# Tuning a nanobody against the DM10 domain of bovine EFHC2

The starting design was a 126-residue nanobody with no well-defined way of sitting on its target, a DM10 domain of EF-hand domain-containing family member C2 (EFHC2) from Bos taurus. Every structure and binding effect here was computed, and none was measured in a lab.

Target sequence: DKQVLSFDAYLEDEVPDKSQENYRIRRYKIYFYLEDDTVEVNEPVLQNSGLPQGIFIRRHRISLPPPNEDQFYTVHHFNVNTDIVFYGRTFKVYDCDAFTKNFLTKIG

Starting nanobody: QVQLVESGGALVQPGGSLRLSCAASGFTSRLYVVRWYRQAPGKEREWVAAILIFSGRTTYEDSVKGRFTISRDDARNTVYLQMNSLKPEDTAVYYCAAEKISEVVRLGPSEGDTHWGQGTQVTVSS

Predicted starting complex, target first:
């Protein structure tokens, strides 16, 4: 099936120092390709961005974090309000599109 | 339309405890910060505590650390300020305020709060 699931996630950056207590909220789209269980992560263009935007993680199958790195993510690992770890970075999923929501409801 | 409504203000004795509530409505995502502020008569409004709704991270002004706790109830869309070991100098009108997050947010005090509650009076007196 060539259908793609789409999730909205953010990656919370480390606070630069305690006296500033600043947090940088990086917003990402996570695409899960049902055809081959590959994942792509994009950082979409932001309003005032002069920076290059686009592919943050190229499409491929992504291993589960330690200690299960011999396994790969499947569709069942993804849901809203979950944490997803790609290569040591924690993406906090906070939303998905309507198609994805319906799909997850059906398999859940 | 975003609305914030505080409640729970009361007259309490020194050493007492009180829990304030800030009921939030109209937010379309969890990407926002709620802060408590207070203003005593004749004084500048001062920041008290903050919570990032999406993560639950908190921070506090030094004079209230260990006595006040900010928390959230996601099911009720409500933020609480639990105030223990209250002192007369804690007497003030307490306000909750919110800032929607775009890219960078300061967890402590901020000029970016765009939504404010009406305030609730806390009086600590013998």
């Amino acid at each position: 099936d060539k259908q793609v699931l789409s999730f909205d996630a953010y990656l919370e950056d480390e606070v630069p120092d305690k006296s500033q207590e600043n947090y940088r909220i990086r917003r990402y789209k996570i695409y899960f390709y049902l055809e081959d269980d590959t994942v792509e992560v994009n950082e979409p263009v932001l309003q005032n961005s002069g920076l290059p935007q686009g592919i943050f993680i190229r499409r491929h199958r992504i291993s589960l974090p330690p200690p299960n790195e011999d396994q790969f993510y499947t569709v069942h690992h993804f849901n809203v309000n979950t944490d997803i770890v790609f290569y040591g970075r924690t993406f906090k999923v906070y939303d998905c599109d309507a198609f994805t929501k319906n799909f997850l409801t059906k398999i859940g | 339309q975003v609305q914030l409504v505080e409640s729970g203000g009361a007259l309490v004795q020194p050493g007492g405890s009180l829990r304030l509530s800030c009921a939030a409505s109209g937010f379309t995502s969890r990407l926002y910060v709620v802060r408590w502020y207070r203003q005593a008569p004749g004084k500048e409004r001062e920041w008290v505590a903050a919570i990032l709704i999406f993560s639950g991270r908190t921070t506090y002004e030094d004079s209230v650390k260990g006595r006040f706790t900010i928390s959230r109830d996601d099911a009720r869309n409500t933020v609480y300020l639990q105030m223990n070991s209250l002192k007369p100098e804690d007497t003030a009108v307490y306000y909750c305020a919110a800032e929607k997050i775009s890219e960078v947010v300061r967890l402590g005090p901020s000029e970016g709060d765009t939504h404010w509650g009406q305030g609730t009076q806390v009086t600590v007196s013998s």

Numbering is sequential along each chain and follows no antibody scheme. All changes were in the binder, and each variant was built on the running best.

## First positions in CDR3 and CDR2

Let's talk about I101→Q. Predicted binding stayed just as poor. Trading a hydrophobic CDR3 side chain for a polar amide left the nanobody without a reliable placement, so the starting design stood.

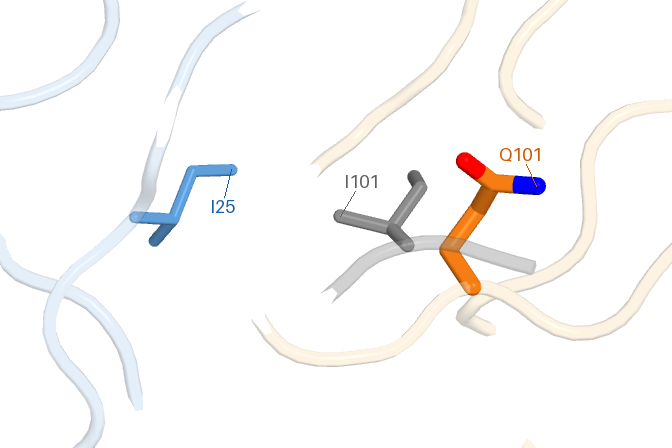
I101→Q near target I25, with the old side chain in gray, the new one in orange and the target in blue. Each close-up shows one of several predicted models, with close polar atoms joined by dashes; the text follows the consensus of the predictions, so the two can differ.

Bearing F54→L, the binder was predicted to bind more strongly. It now took up a defined position, with this CDR2 leucine against target Y10 and Y94. Leucine is hydrophobic but smaller than phenylalanine, and it may have fitted those strand tyrosines more easily. This became the running best.

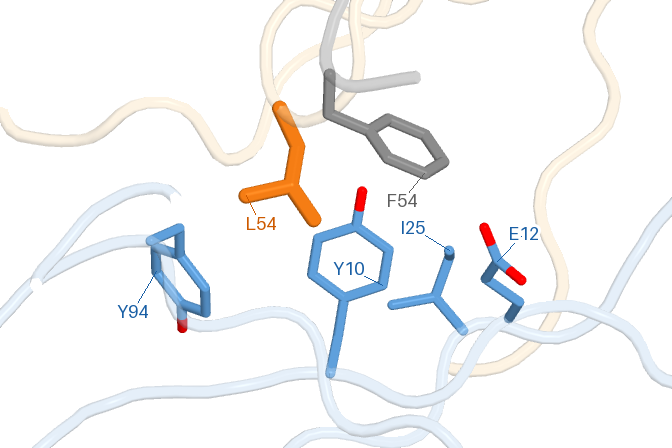
F54→L beside target Y10, E12, I25 and Y94.

Relative to the running best, K100→E probably made a poorer binder in the prediction. Neither side chain at this CDR3 position held a lasting target contact. Elsewhere, binder L107 lost its backbone pairing with target E21, while binder S55 and the I101 backbone gained hydrogen bonds to target Y23 and R27, respectively. The charge reversal may have acted through loop shape, and it was dropped.

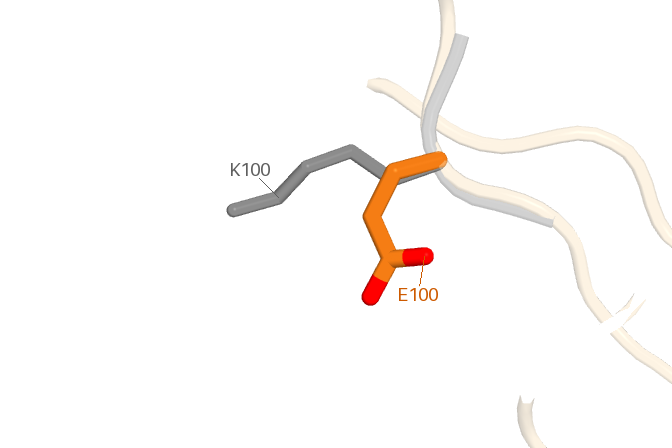
K100→E, with the old binder overlaid on the new pose and no target residue near enough to draw.

S29→L + L54→F + K100→E + S102→K, spread across the binding loops, disfavored modelled binding. Binder F54 lay against target Y10, E12 and I25 but lacked leucine's contact with Y94. Binder E100 formed a salt bridge with target R27, and K102 reached target Q47, while the salt bridge from binder E103 to target R24 disappeared. That loss may have mattered, but no single change could be blamed.

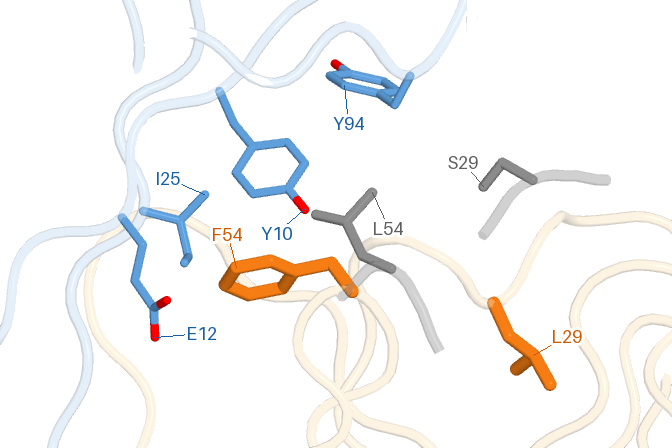
L54→F and S29→L, with target Y10, E12, I25 and Y94.

## The target's Y23–R27 strand and its surroundings

With V104→I, the binder was expected to rank alongside the running best. Valine had only grazed target Y23 and R24, whereas the longer isoleucine rested on R24. Binder S55 gained a hydrogen bond to target Y23, but binder L54 lost target Y94 and binder E103 lost its salt bridge. The gains and losses may have cancelled, and valine stayed.

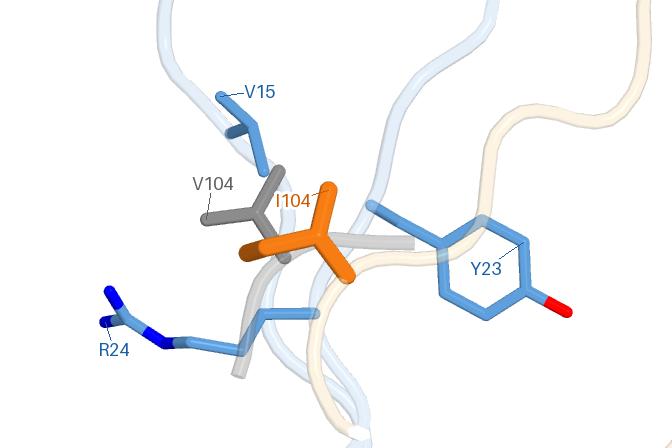
V104→I near target V15, Y23 and R24.

Bottom line on L31→D + S55→W + E103→V + V104→D: poorer predicted binding. The complex no longer had a dependable arrangement. Beforehand, binder L31 had covered target R27 and Y94, S55 had touched target Y10, and E103 had held target R24 by charge and I25 through the backbone. Putting a carboxylate in a packing position and removing a salt bridge were both plausible costs, though this variant did not separate them.

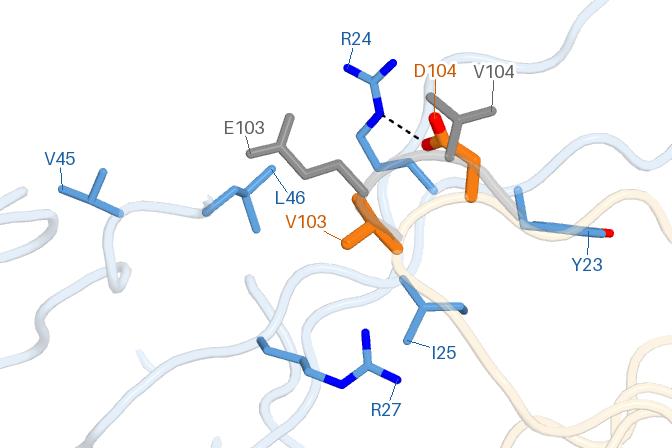
E103→V and V104→D, with target Y23, R24, I25 and R27.

Next came V33→A + I53→L + L54→F + V104→F, which was predicted to hurt binding. Again, no clear docking emerged. Binder V33 and I53 had made no consistent target contact, so any effect there was presumably on loop support. The other changes put bulky rings where binder L54 had met the target tyrosines and V104 had skimmed the strand.

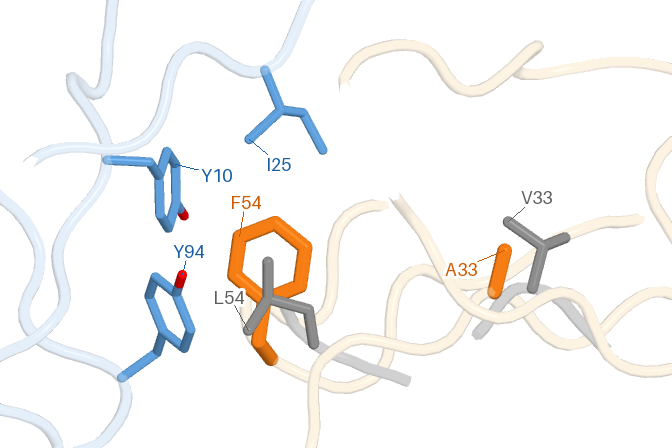
L54→F and V33→A, with target Y10, I25 and Y94.

Carrying L52→F, the binder had about the same computed binding strength. This CDR2 leucine had contacted target Y23 and I25, and phenylalanine kept only I25. Binder R57 gained packing against target V15 and hydrogen bonds to the V15 and P16 backbone, while binder L31 lost target Y94. It looked like an even trade, and leucine stayed.

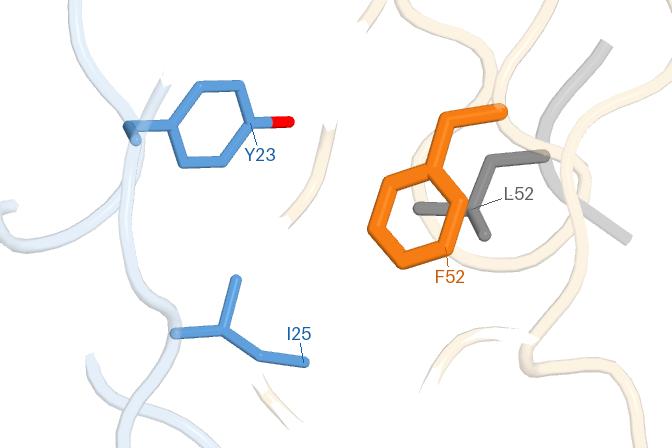
L52→F beside target Y23 and I25.

Compared with the running best, R30→G + L54→F + K100→E + S102→E gave a far poorer predicted binder. No trustworthy placement remained. Binder R30 had only brushed target N81 and Y94, as S102 had target R27. Besides giving up L54, this set made the loops considerably more negative and added a flexible glycine to CDR1. Any of these could have contributed.

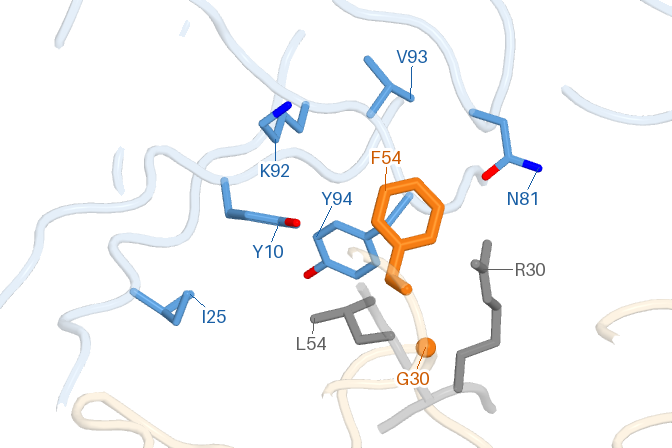
L54→F and R30→G, with target Y10, I25, N81 and Y94.

R106→Q, within CDR3, had an essentially neutral influence on modelled binding. Arginine and glutamine both made only glancing contact with target E21 and N22. The positive charge apparently added little despite the nearby glutamate. The running best stood.

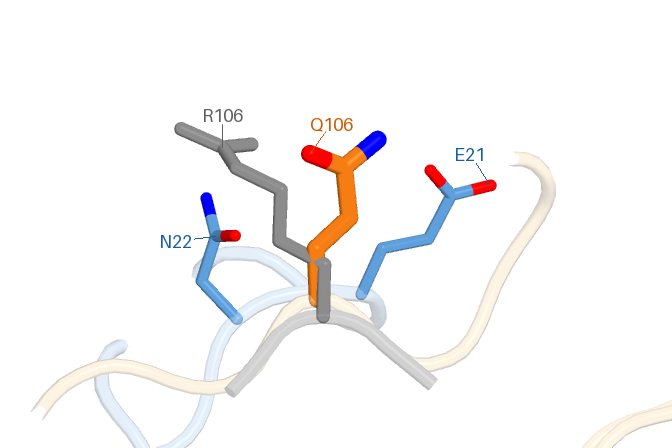
R106→Q near target E21 and N22.

With L31→Y, the binder was predicted to rank about level with the running best. Tyrosine preserved the CDR1 packing against target R27 and Y94 and added a hydrogen bond to Y94. The backbone of binder I101 and S102 also gained hydrogen bonds to target R27. Polar groups give up water to form such bonds, which may explain the lack of benefit. Leucine was retained.

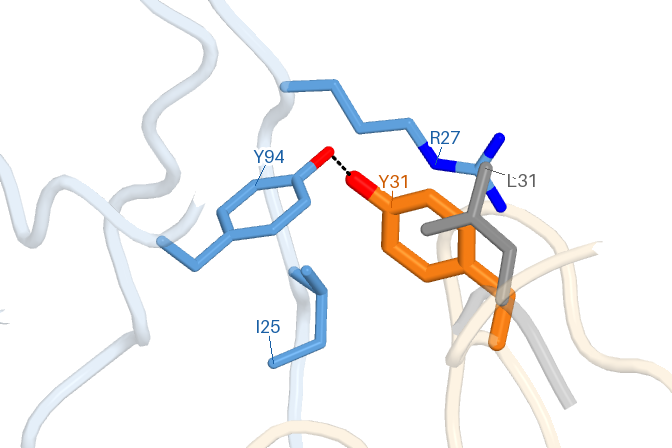
L31→Y beside target I25, R27 and Y94.

Bottom line on S102→K + V104→I + E111→D + G112→D: improved predicted binding. Binder I104 settled against target R24, K102 just reached target I25 and R27, and neither aspartate engaged the target. V104→I alone had been neutral and had cost the E103 salt bridge, which survived here. The accompanying changes may have helped CDR3 accommodate isoleucine, but the credit belonged to the set. All four entered the running best.

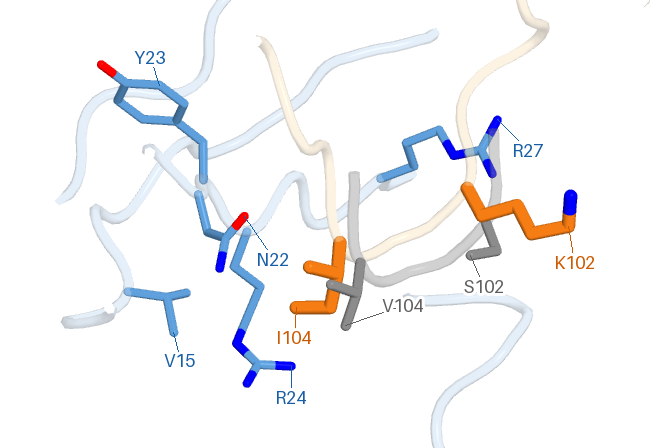
V104→I and S102→K, with target N22, Y23, R24 and R27.

## CDR1 and the interface rim

Let's talk about S29→L. It was predicted to help binding a great deal, although neither residue had a persistent target contact. Over in CDR2, the L54 backbone gained a hydrogen bond to target Y10, and binder S55 gained packing against target Y10 and a hydrogen bond to E12. Binder R30 lost its hydrogen bond to target N81, and V105 lost its packing with target I25. Leucine may have organized the neighboring loops, though the contacts did not establish how. It was carried forward.

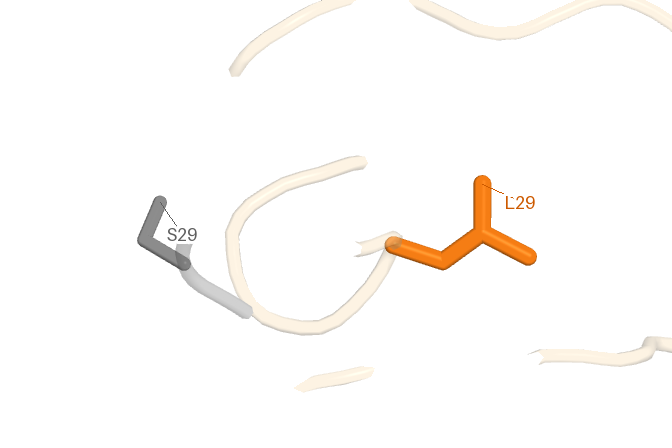
S29→L, with the old binder overlaid on the new pose and no target residue within drawing range.

Bearing D112→N, the binder bound with roughly unchanged strength in the model. Neither residue at this CDR3 position kept hold of the target, so the negative charge seemed dispensable. Aspartate stayed.

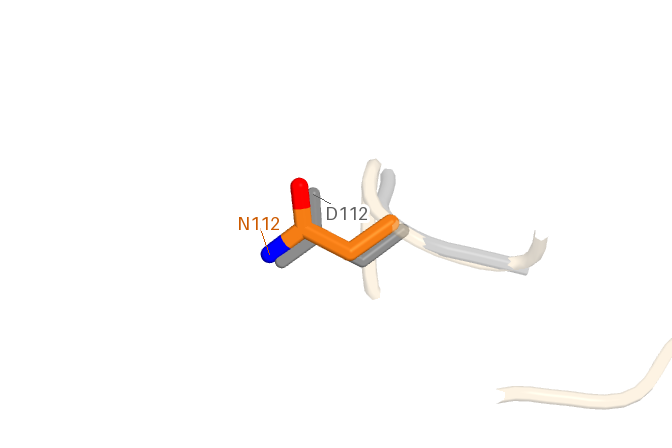
D112→N, with no target residue close enough to show.

Relative to the running best, R30→N made a roughly equivalent predicted binder. Arginine had leaned on target Y94 and hydrogen-bonded to its backbone, while the shorter asparagine hardly reached it. R30 was kept, but its contacts apparently contributed little.

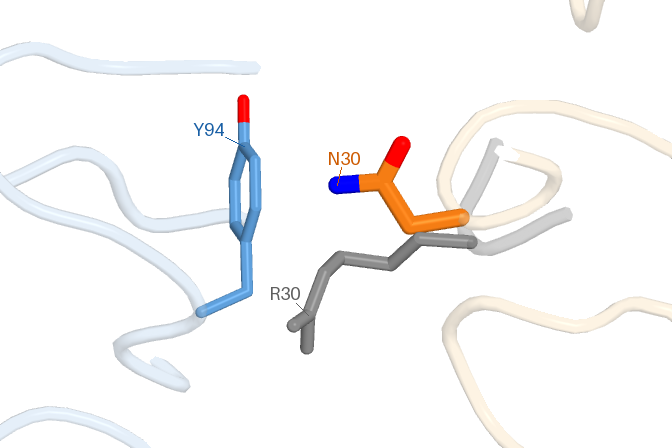
R30→N beside target Y94.

## CDR2 and CDR3 across the target's strands

S55→Y + I104→H + V105→S + P109→N, within the binding region, disfavored computed binding. The nanobody shifted, with Y55 lying against target L11, E12 and K92 and hydrogen-bonding to the target backbone at Y10, E12 and T90. Binder H104 still met target R24, S105 kept the backbone pairing with target Y23, and N109 stayed uninvolved. Binder R30 gained target N81 and D83, but L31 lost target R27, and L54 lost target Y94 and its hydrogen bond to Y10. The bulky tyrosine may have displaced these leucines, though it was not tested alone.

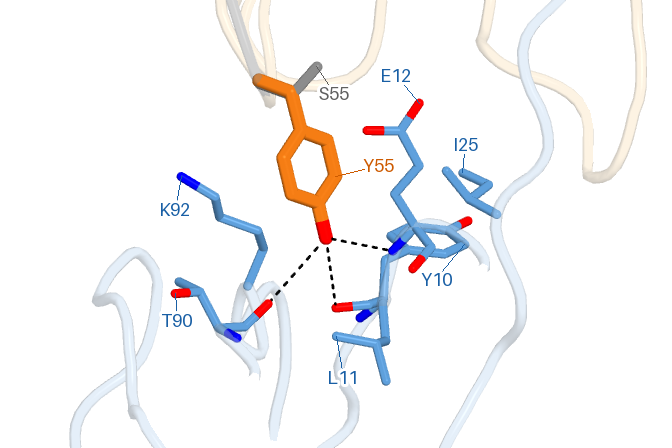
S55→Y near target Y10, L11, E12, T90 and K92, with the old binder overlaid on the new pose.

With E103→S, the binder was expected to rank below the running best. Serine maintained the backbone pairing with target I25 but gave up both packing and the salt bridge with target R24. Elsewhere, binder S55 left target Y10, and R106 picked up target N22. This single change suggested that glutamate's reach and charge mattered beyond the backbone bond.

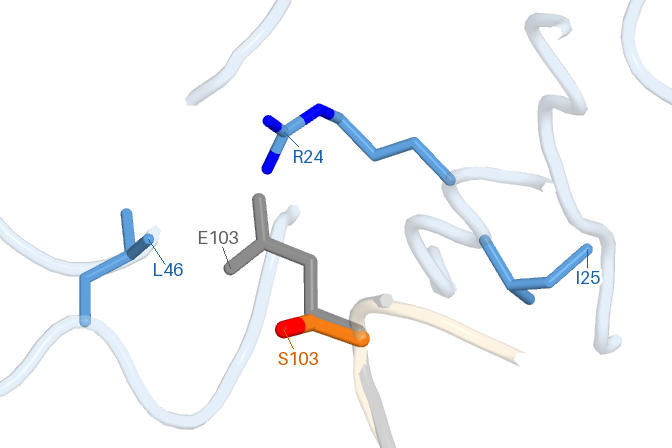
E103→S beside target R24, I25 and L46.

Bottom line on L54→F: far poorer predicted binding. The restored phenylalanine touched target Y10, E12, I25 and K92, and its backbone hydrogen-bonded to K92, but leucine's Y94 packing and Y10 hydrogen bond were gone. Binder S55 lost target Y10 and E12, L31 moved from target R27 to Y10, and R30 gained target N81 and D83. The ring seemed to make room for itself at its neighbors' expense, so its broader contact was misleading.

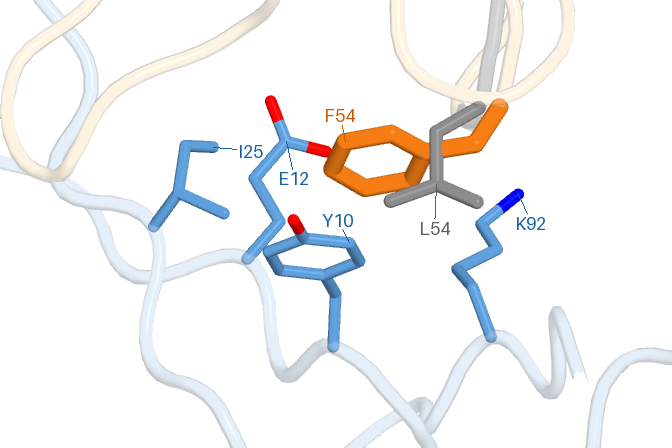
L54→F among target Y10, E12, I25 and K92, with the old binder overlaid on the new pose.

Now take R30→I + E103→I + I104→V + V105→S, which was predicted to hurt binding badly. Binder I30 and V104 still met target Y94 and R24, respectively, and the CDR3 backbone remained paired with target Y23 and I25. However, binder I103 lay against target V45 and offered no charge to R24. Binder R57 lost its packing with target E12 and salt bridge to E14, bonding instead to the target Q20 backbone. New packing around target Y23 apparently did not make up for the missing charge pairs, and the running best stood.

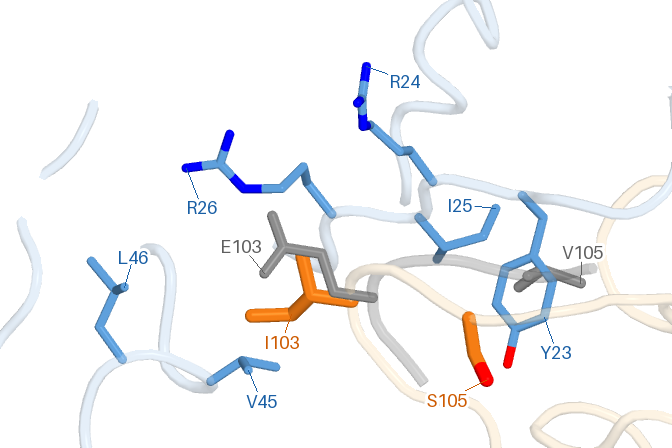
E103→I and V105→S, with target Y23, R24, I25 and V45.

## The whole interface

The best design overall carried S29→L + F54→L + S102→K + V104→I + E111→D + G112→D. It was predicted to bind far better than the start, with moderate confidence in the modelled interface.

Final nanobody: QVQLVESGGALVQPGGSLRLSCAASGFTLRLYVVRWYRQAPGKEREWVAAILILSGRTTYEDSVKGRFTISRDDARNTVYLQMNSLKPEDTAVYYCAAEKIKEIVRLGPSDDDTHWGQGTQVTVSS

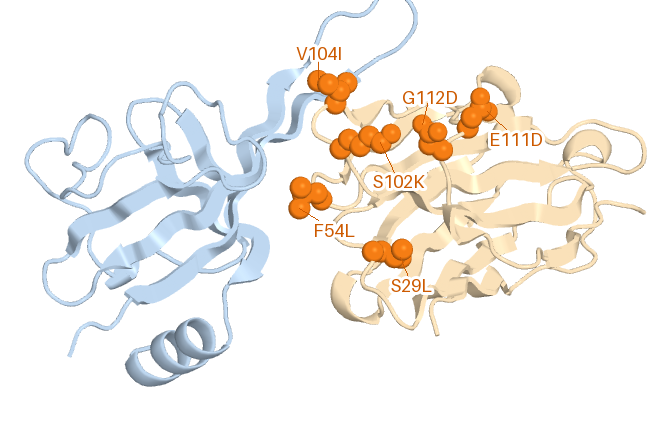
The final complex, with the target in pale blue, the binder in pale orange and side chains that differ from the start as orange spheres.

In CDR2, the predictions favored leucine at 54 against target Y10 and Y94, alongside a small polar S55 bonding to target E12 and a positive R57 pairing with target E12 and E14. In CDR1, they favored leucine at 29, apparently as indirect support, and accepted leucine or tyrosine at 31 over target R27 and Y94. In CDR3, the favored design paired the backbone of 103 and 105 with target I25 and Y23, placed an acidic E103 and a hydrophobic I104 on target R24, and rested L107 on target Y23.

Binder positions 30, 52, 106 and 112 tolerated the single changes tried. The predictions argued against phenylalanine at 54, against losing glutamate at 103 and, less firmly, against glutamate at 100. Large aromatics at 55 were also suspect, though they appeared only alongside other changes.